The binder covers a mostly helical face of the NifU N-terminal domain from an unclassified Desulfobacteraceae bacterium. Exposed hydrophobic side chains form much of this surface, with charged residues and loops along its margins. The binder is a 113-residue nanobody, numbered sequentially like the target rather than by an antibody scheme. All structures and binding effects here are computed, not measured, and may be mistaken.

Target: MCLADGYGRVTGSCGDTVEIFLRFEKGKVKQASFQTDGCGSSTVCGSFAAELALGRTPDELTDITGETILEILGGLPEEDRHCAFLAADALQESLHNFMTRGKGKHQNSQL

Starting nanobody: EVQLVESGGGVVQPGGSLRLSCVASRIDFSRTIMAWYRQTPGNQRDWLATISFSGVTVYADSVKGRFTVSRDNAKNTVYLQMNSLRPEDTALYYCRDVTNLYWGQGTLVTVSS

Folding the sequences together gives this model.
């Protein structure tokens, strides 16, 4: 069995890819990890996105945006600010994946 | 119920050094992102540095190369080593629990010319 409950993978226009892996327990993120093939800024942003996710519910995770990560980091150079949005997007995709996998597929209007 | 207590502030000459400490209680410090801010009278709090619970650090350009943030999870403590201090570094320094959105009460640093 795959150990991740949610998985997100986003590649930005810069070519950097961030992946976020979430495990949930009792409705909260129990474990969060990331991988990236990008530079130091992508590593920093991915690390903080994963750490911000720990202990949060799905509703709380929706509030973690690129702006959230930028605010926490405060000092990213202009050319690297997109890494915060990339990491946040990967986190939101991981959450979306969890919500659709964990609930089973909600069949469209045909049902 | 969460308490963040800064210490180590004081008066120092330009070019001097100080080390600030912030001891956290009633939180799971090992899973907490910590940051340092400072504030001068009449201004907003300025971000200085952030440290993740895994030890990843980021600094504001104004202090990069002069300030170093570190943490000791066994002591529930985050540190700010401040070197090459300047008069414009005079401020009230706060630690912040970024994960749970708490602030300390601050410790005053005065760099007198």
């Amino acid at each position: 069995m795959c150990l991740a409950d949610g998985y997100g993978r986003v590649t930005g226009s810069c070519g950097d890819t961030v992946e976020i892996f979430l495990r949930f327990e009792k409705g909260k993120v129990k474990q969060a990890s990331f991988q990236t093939d990008g530079c130091g800024s992508s590593t920093v942003c991915g690390s903080f996105a994963a750490e911000l996710a720990l202990g949060r519910t799905p509703d709380e995770l929706t509030d973690i945006t690129g702006e959230t990560i930028l605010e926490i980091l405060g000092g990213l150079p202009e050319e690297d600010r997109h890494c915060a949005f990339l990491a946040a997007d990967a986190l939101q995709e991981s959450l979306h994946n969890f919500m659709t996998r964990g609930k089973g597929k909600h069949q469209n209007s045909q049902l | 119920e969460v308490q963040l207590v800064e210490s180590g502030g004081g008066v120092v000459q330009p070019g001097g050094s100080l080390r600030l400490s912030c001891v956290a209680s009633r939180i799971d410090f090992s899973r907490t992102i910590m940051a340092w801010y400072r504030q001068t009278p009449g201004n907003q709090r300025d971000w200085l540095a952030t440290i993740s619970f895994s030890g990843v650090t980021v600094y504001a350009d104004s202090v990069k190369g002069r300030f170093t943030v570190s943490r000791d999870n066994a002591k529930n403590t985050v540190y700010l080593q401040m070197n090459s201090l300047r008069p414009e570094d005079t401020a009230l320094y706060y630690c912040r629990d970024v994960t749970n959105l708490y602030w300390g009460q601050g410790t005053l640093v005065t760099v007198s010319s």

At the start, nanobody residues I33, T50, S52 and V56 gather around target F48, while S54 and the backbone of F53 hydrogen-bond to target E51. Nanobody W47, V58 and V98 cover the target stretch from I72 to G75. Each trial modifies the incumbent, the best design so far.

## Trial 1

V56->I/L101->N ranks higher than the start and becomes the incumbent. In CDR2, I56 keeps the contact with target F48 but loses the one with V44. CDR3 position 101 has no lasting target contact as either residue. Nanobody R96 gains a salt bridge to target E71, which may explain the improvement, though neither substitution can be credited alone.

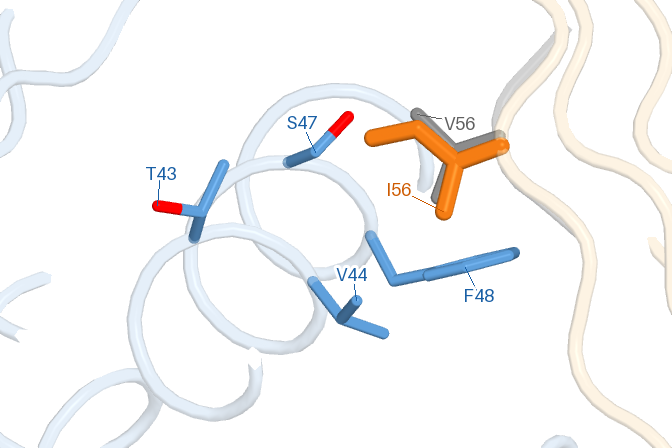
V56->I beside target V44 and F48, with the old side chain in gray, the new one in orange and target residues in blue. Dashes in these pictures mark polar contacts in a single prediction; the text counts only contacts that most of the models share.

## Trial 2

S52->W is predicted to be strongly deleterious. The CDR2 serine lies against target F48, and with tryptophan the nanobody can no longer be placed reliably. There is probably too little room for an indole ring.

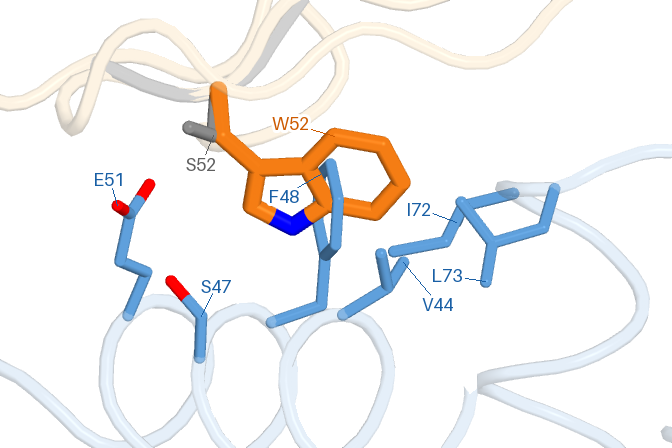
S52->W, overlaid on the earlier design's pose, near target F48 and E51.

## Trial 3

I33->F/S54->N ranks far lower. In the incumbent, I33 of CDR1 touches target F48 and L52, and S54 of CDR2 hydrogen-bonds to target E51. The variant has no dependable binding pose. Both replacements are larger, and either could disturb a close fit.

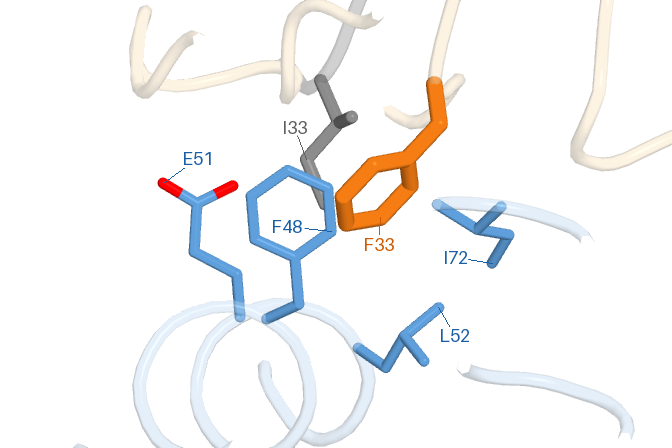
I33->F with target F48, E51, L52 and I72.

## Trial 4

V58->L is expected to reduce affinity sharply. The CDR2 valine rests against target L73, whereas the leucine variant yields no credible complex. Both side chains are hydrophobic, so the difficulty likely lies in leucine's extra length or different branching.

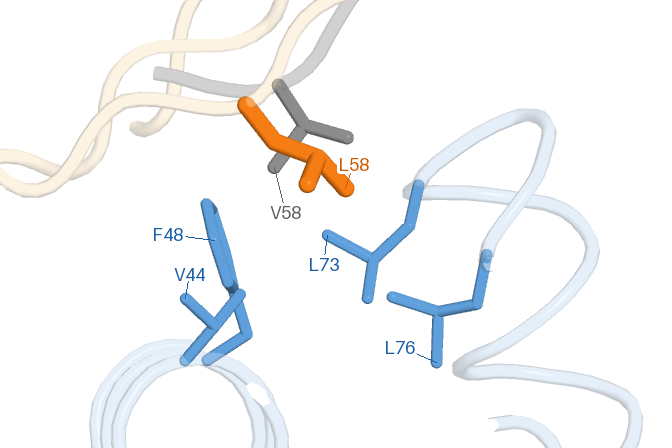
V58->L among target V44, F48, L73 and L76.

## Trial 5

F53->I/T99->N is computed to be highly favorable and is carried forward. In CDR2, I53 retains the backbone hydrogen bond and packing with target E51, giving up the phenylalanine's contact with L54. In CDR3, T99 only grazes target R56, while N99 hydrogen-bonds to the backbone of target E51.

Nanobody R31 and W47 also gain hydrogen bonds, to the backbones of target K30 and I72 respectively. The pair may seat the whole nanobody better, but their separate shares are unknown.

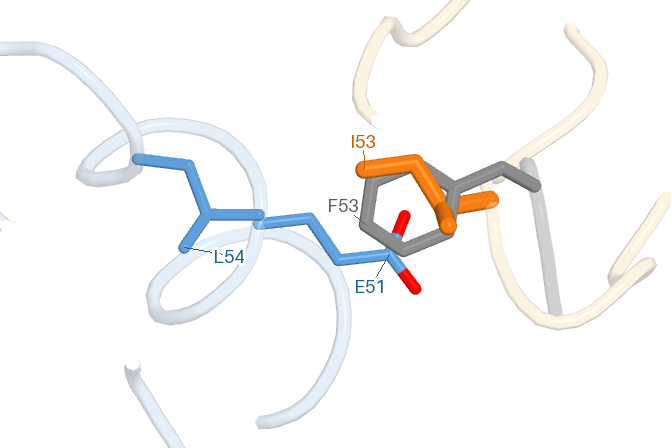
F53->I next to target E51 and L54.

## Trial 6

T57->I ranks higher, giving a new incumbent. Neither side chain at this CDR2 position engages the target consistently, but the neighboring I56 now reaches target V44. The benefit may be indirect, through a small adjustment of the loop.

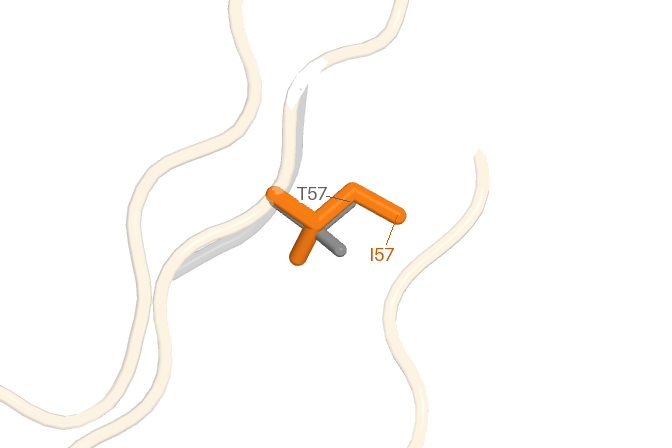
T57->I, with no target residue near enough to be drawn.

## Trial 7

For I53->F/V58->A, the predicted effect is strongly deleterious. Nanobody I53 contacts target E51 and V58 contacts target L73, but the variant's placement is too uncertain to assign new contacts. Earlier designs dock with F53, which casts suspicion on alanine being too short to reach L73, although this trial does not isolate it.

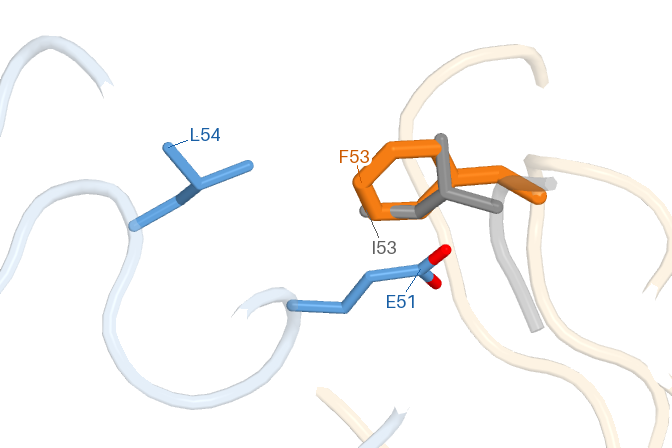
I53->F alongside target E51 and L54.

## Trial 8

I53->F/R96->A ranks much lower than the incumbent. F53 keeps the interactions with target E51 and regains target L54. In CDR3, A96 cannot form arginine's salt bridge to target E71. Losing that charge pair is a plausible cost, but the phenylalanine may contribute too.

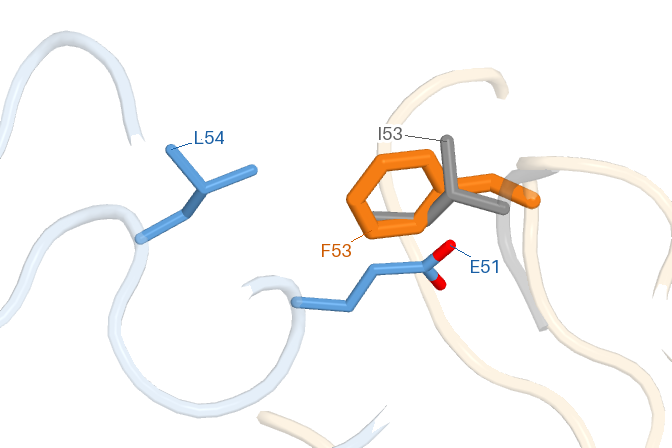
I53->F and the nearby target residues E51 and L54.

## Trial 9

R31->K/S52->T is computed to be very unfavorable. In CDR1, R31 hydrogen-bonds to the backbone of target K30 and lies against L54. Lysine loses these contacts and puts its positive charge near that of K30.

T52 only brushes target F48 and E51. Nanobody T50 and I56 also lose F48, and W47 loses its bond to target I72. Charge repulsion, crowding by threonine's added methyl, or both may displace the nanobody.

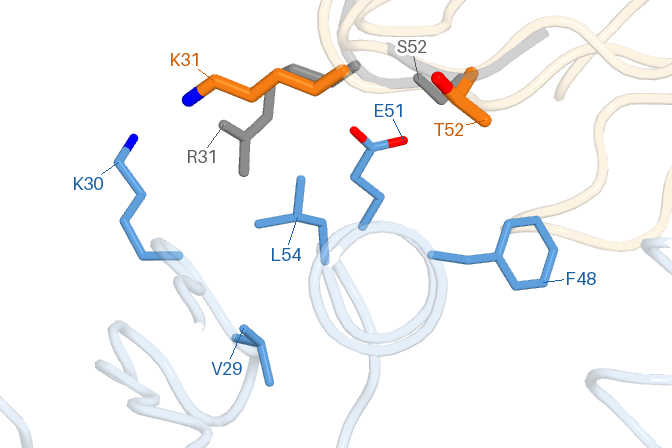
R31->K/S52->T with target K30, F48, E51 and L54.

## Trial 10

I56->L/N99->T is expected to reduce affinity. L56 touches target V44 and F48 just as isoleucine does. T99 gives up the hydrogen bond to the target E51 backbone and bonds through its own backbone to target R56. That exchange is the more visible difference, though leucine's shape could also matter.

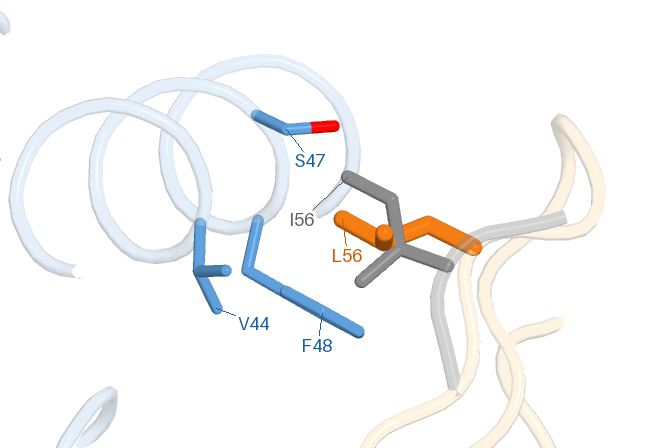
I56->L beside target V44, S47 and F48.

## Trial 11

I53->H/V98->P ranks far below the incumbent. H53 adds a side-chain hydrogen bond to target E51, and P98 in CDR3 preserves valine's contact with target I72. Nanobody S52, V58 and N99 gain contacts with target E51, V44 and L52 respectively.

However, R31 and W47 lose their bonds to the target backbone, and I33 loses target E51. The interface appears to shift, and the new contacts seemingly do not make up for the old.

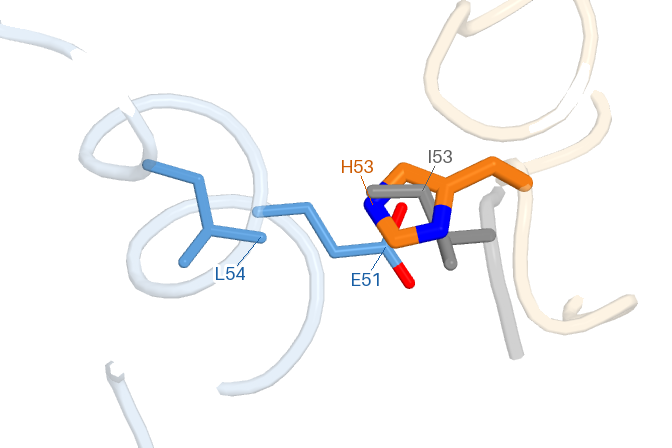
I53->H near target E51 and L54.

## Trial 12

R31->I is predicted to be deleterious. Isoleucine's side chain cannot hydrogen-bond to the backbone of target K30, and it only skims target L54. Since this substitution stands alone, it suggests that arginine's reach and polar tip are useful at this edge.

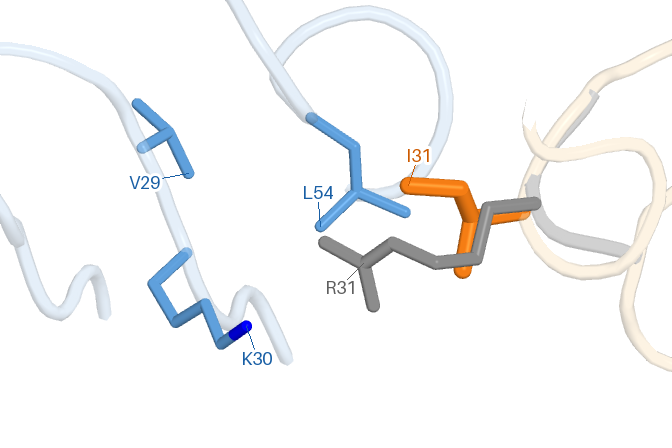
R31->I facing target V29, K30 and L54.

## Trial 13

R31->Q/T50->I is computed to be roughly neutral, and the incumbent stays. Q31 lacks the bond to target K30 and scarcely meets L54. In CDR2, I50 keeps target F48 and trades threonine's hydrogen bond to the I72 backbone for nonpolar contact with that residue, while nanobody V58 loses target L73. Both substitutions may be tolerated, or a gain from one may offset a loss from the other.

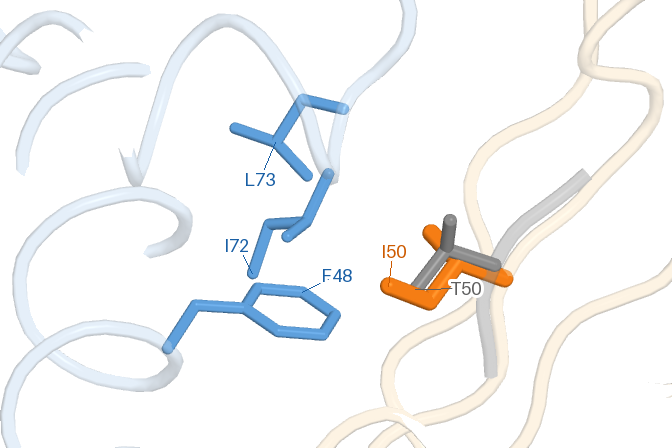
T50->I with target F48, I72 and L73.

## Trial 14

I53->F/N99->T, which reverses trial 5, is expected to reduce affinity greatly. F53 again reaches target L54, T99 swaps the target E51 backbone for R56, and nanobody R31 loses its bond to target K30. The drop exceeds that of trial 10, which shares N99->T, hinting that phenylalanine carries a cost despite its added contact.

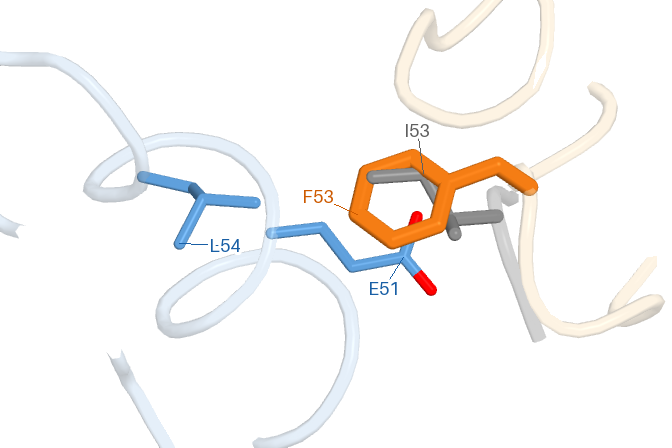
I53->F shown with target E51 and L54.

## Trial 15

I53->L/S54->D ranks lower. L53 reproduces isoleucine's contacts with target E51. D54 loses serine's side-chain and backbone hydrogen bonds to that glutamate and sets a negative charge beside it, making aspartate the likelier cause.

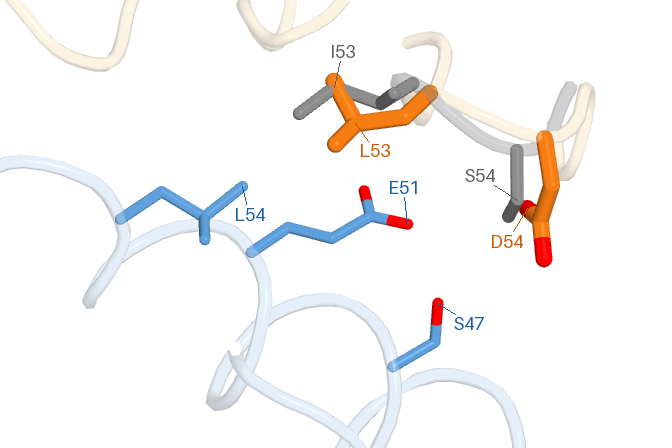
I53->L/S54->D near target S47, E51 and L54.

## Trial 16

The computed effect of R31->L/I56->L is unfavorable. L31 falls out of contact with target K30 and L54, while L56 still meets target V44 and F48. The loss at position 31 echoes trial 12, although a cost from L56 cannot be excluded.

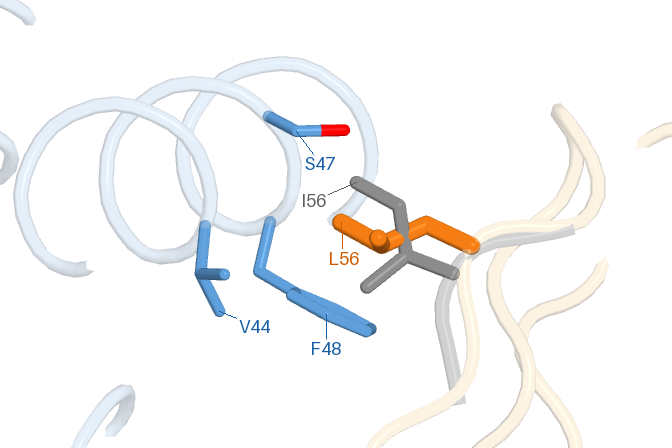
I56->L with target V44, S47 and F48.

## The resulting design

The best design is the incumbent from trial 6, carrying F53->I/V56->I/T57->I/T99->N/L101->N. It ranks far higher than the start, and its interface is predicted with confidence.

Final nanobody: EVQLVESGGGVVQPGGSLRLSCVASRIDFSRTIMAWYRQTPGNQRDWLATISISGIIVYADSVKGRFTVSRDNAKNTVYLQMNSLRPEDTALYYCRDVNNNYWGQGTLVTVSS

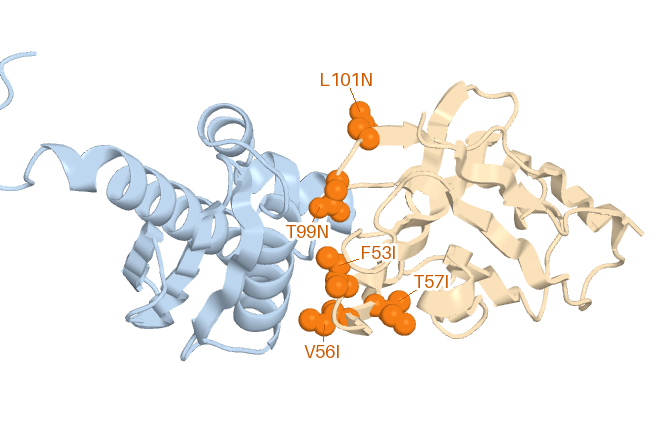
The whole final complex, with the target in pale blue, the nanobody in pale orange and side chains that differ from the start as orange spheres.

## What this target wants

The predictions favor a close fit over the target's hydrophobic patch. Nanobody I33, T50, S52 and I56 surround target F48, with V58 and W47 against L73 and V98 against I72. Small serine at position 52 and valine at 58 are preferred to every replacement tried. Isoleucine is favored at 57, apparently indirectly.

Target E51 is the polar anchor, held by the nanobody's S54 hydroxyl, the backbone at 53 and 54, and the N99 amide. Designs with isoleucine at 53 fare better than those with aromatic rings there, although that position is never changed alone. At the margins, nanobody R96 and Y37 engage target E71, and R31 reaches the K30 backbone. Glutamine at 31 is tolerated in combination with I50.

The predictions argue against extra bulk around target F48, aliphatic side chains at nanobody position 31 and removal of the R96 salt bridge. They also disfavor designs that place an acid beside target E51 or a lysine beside target K30.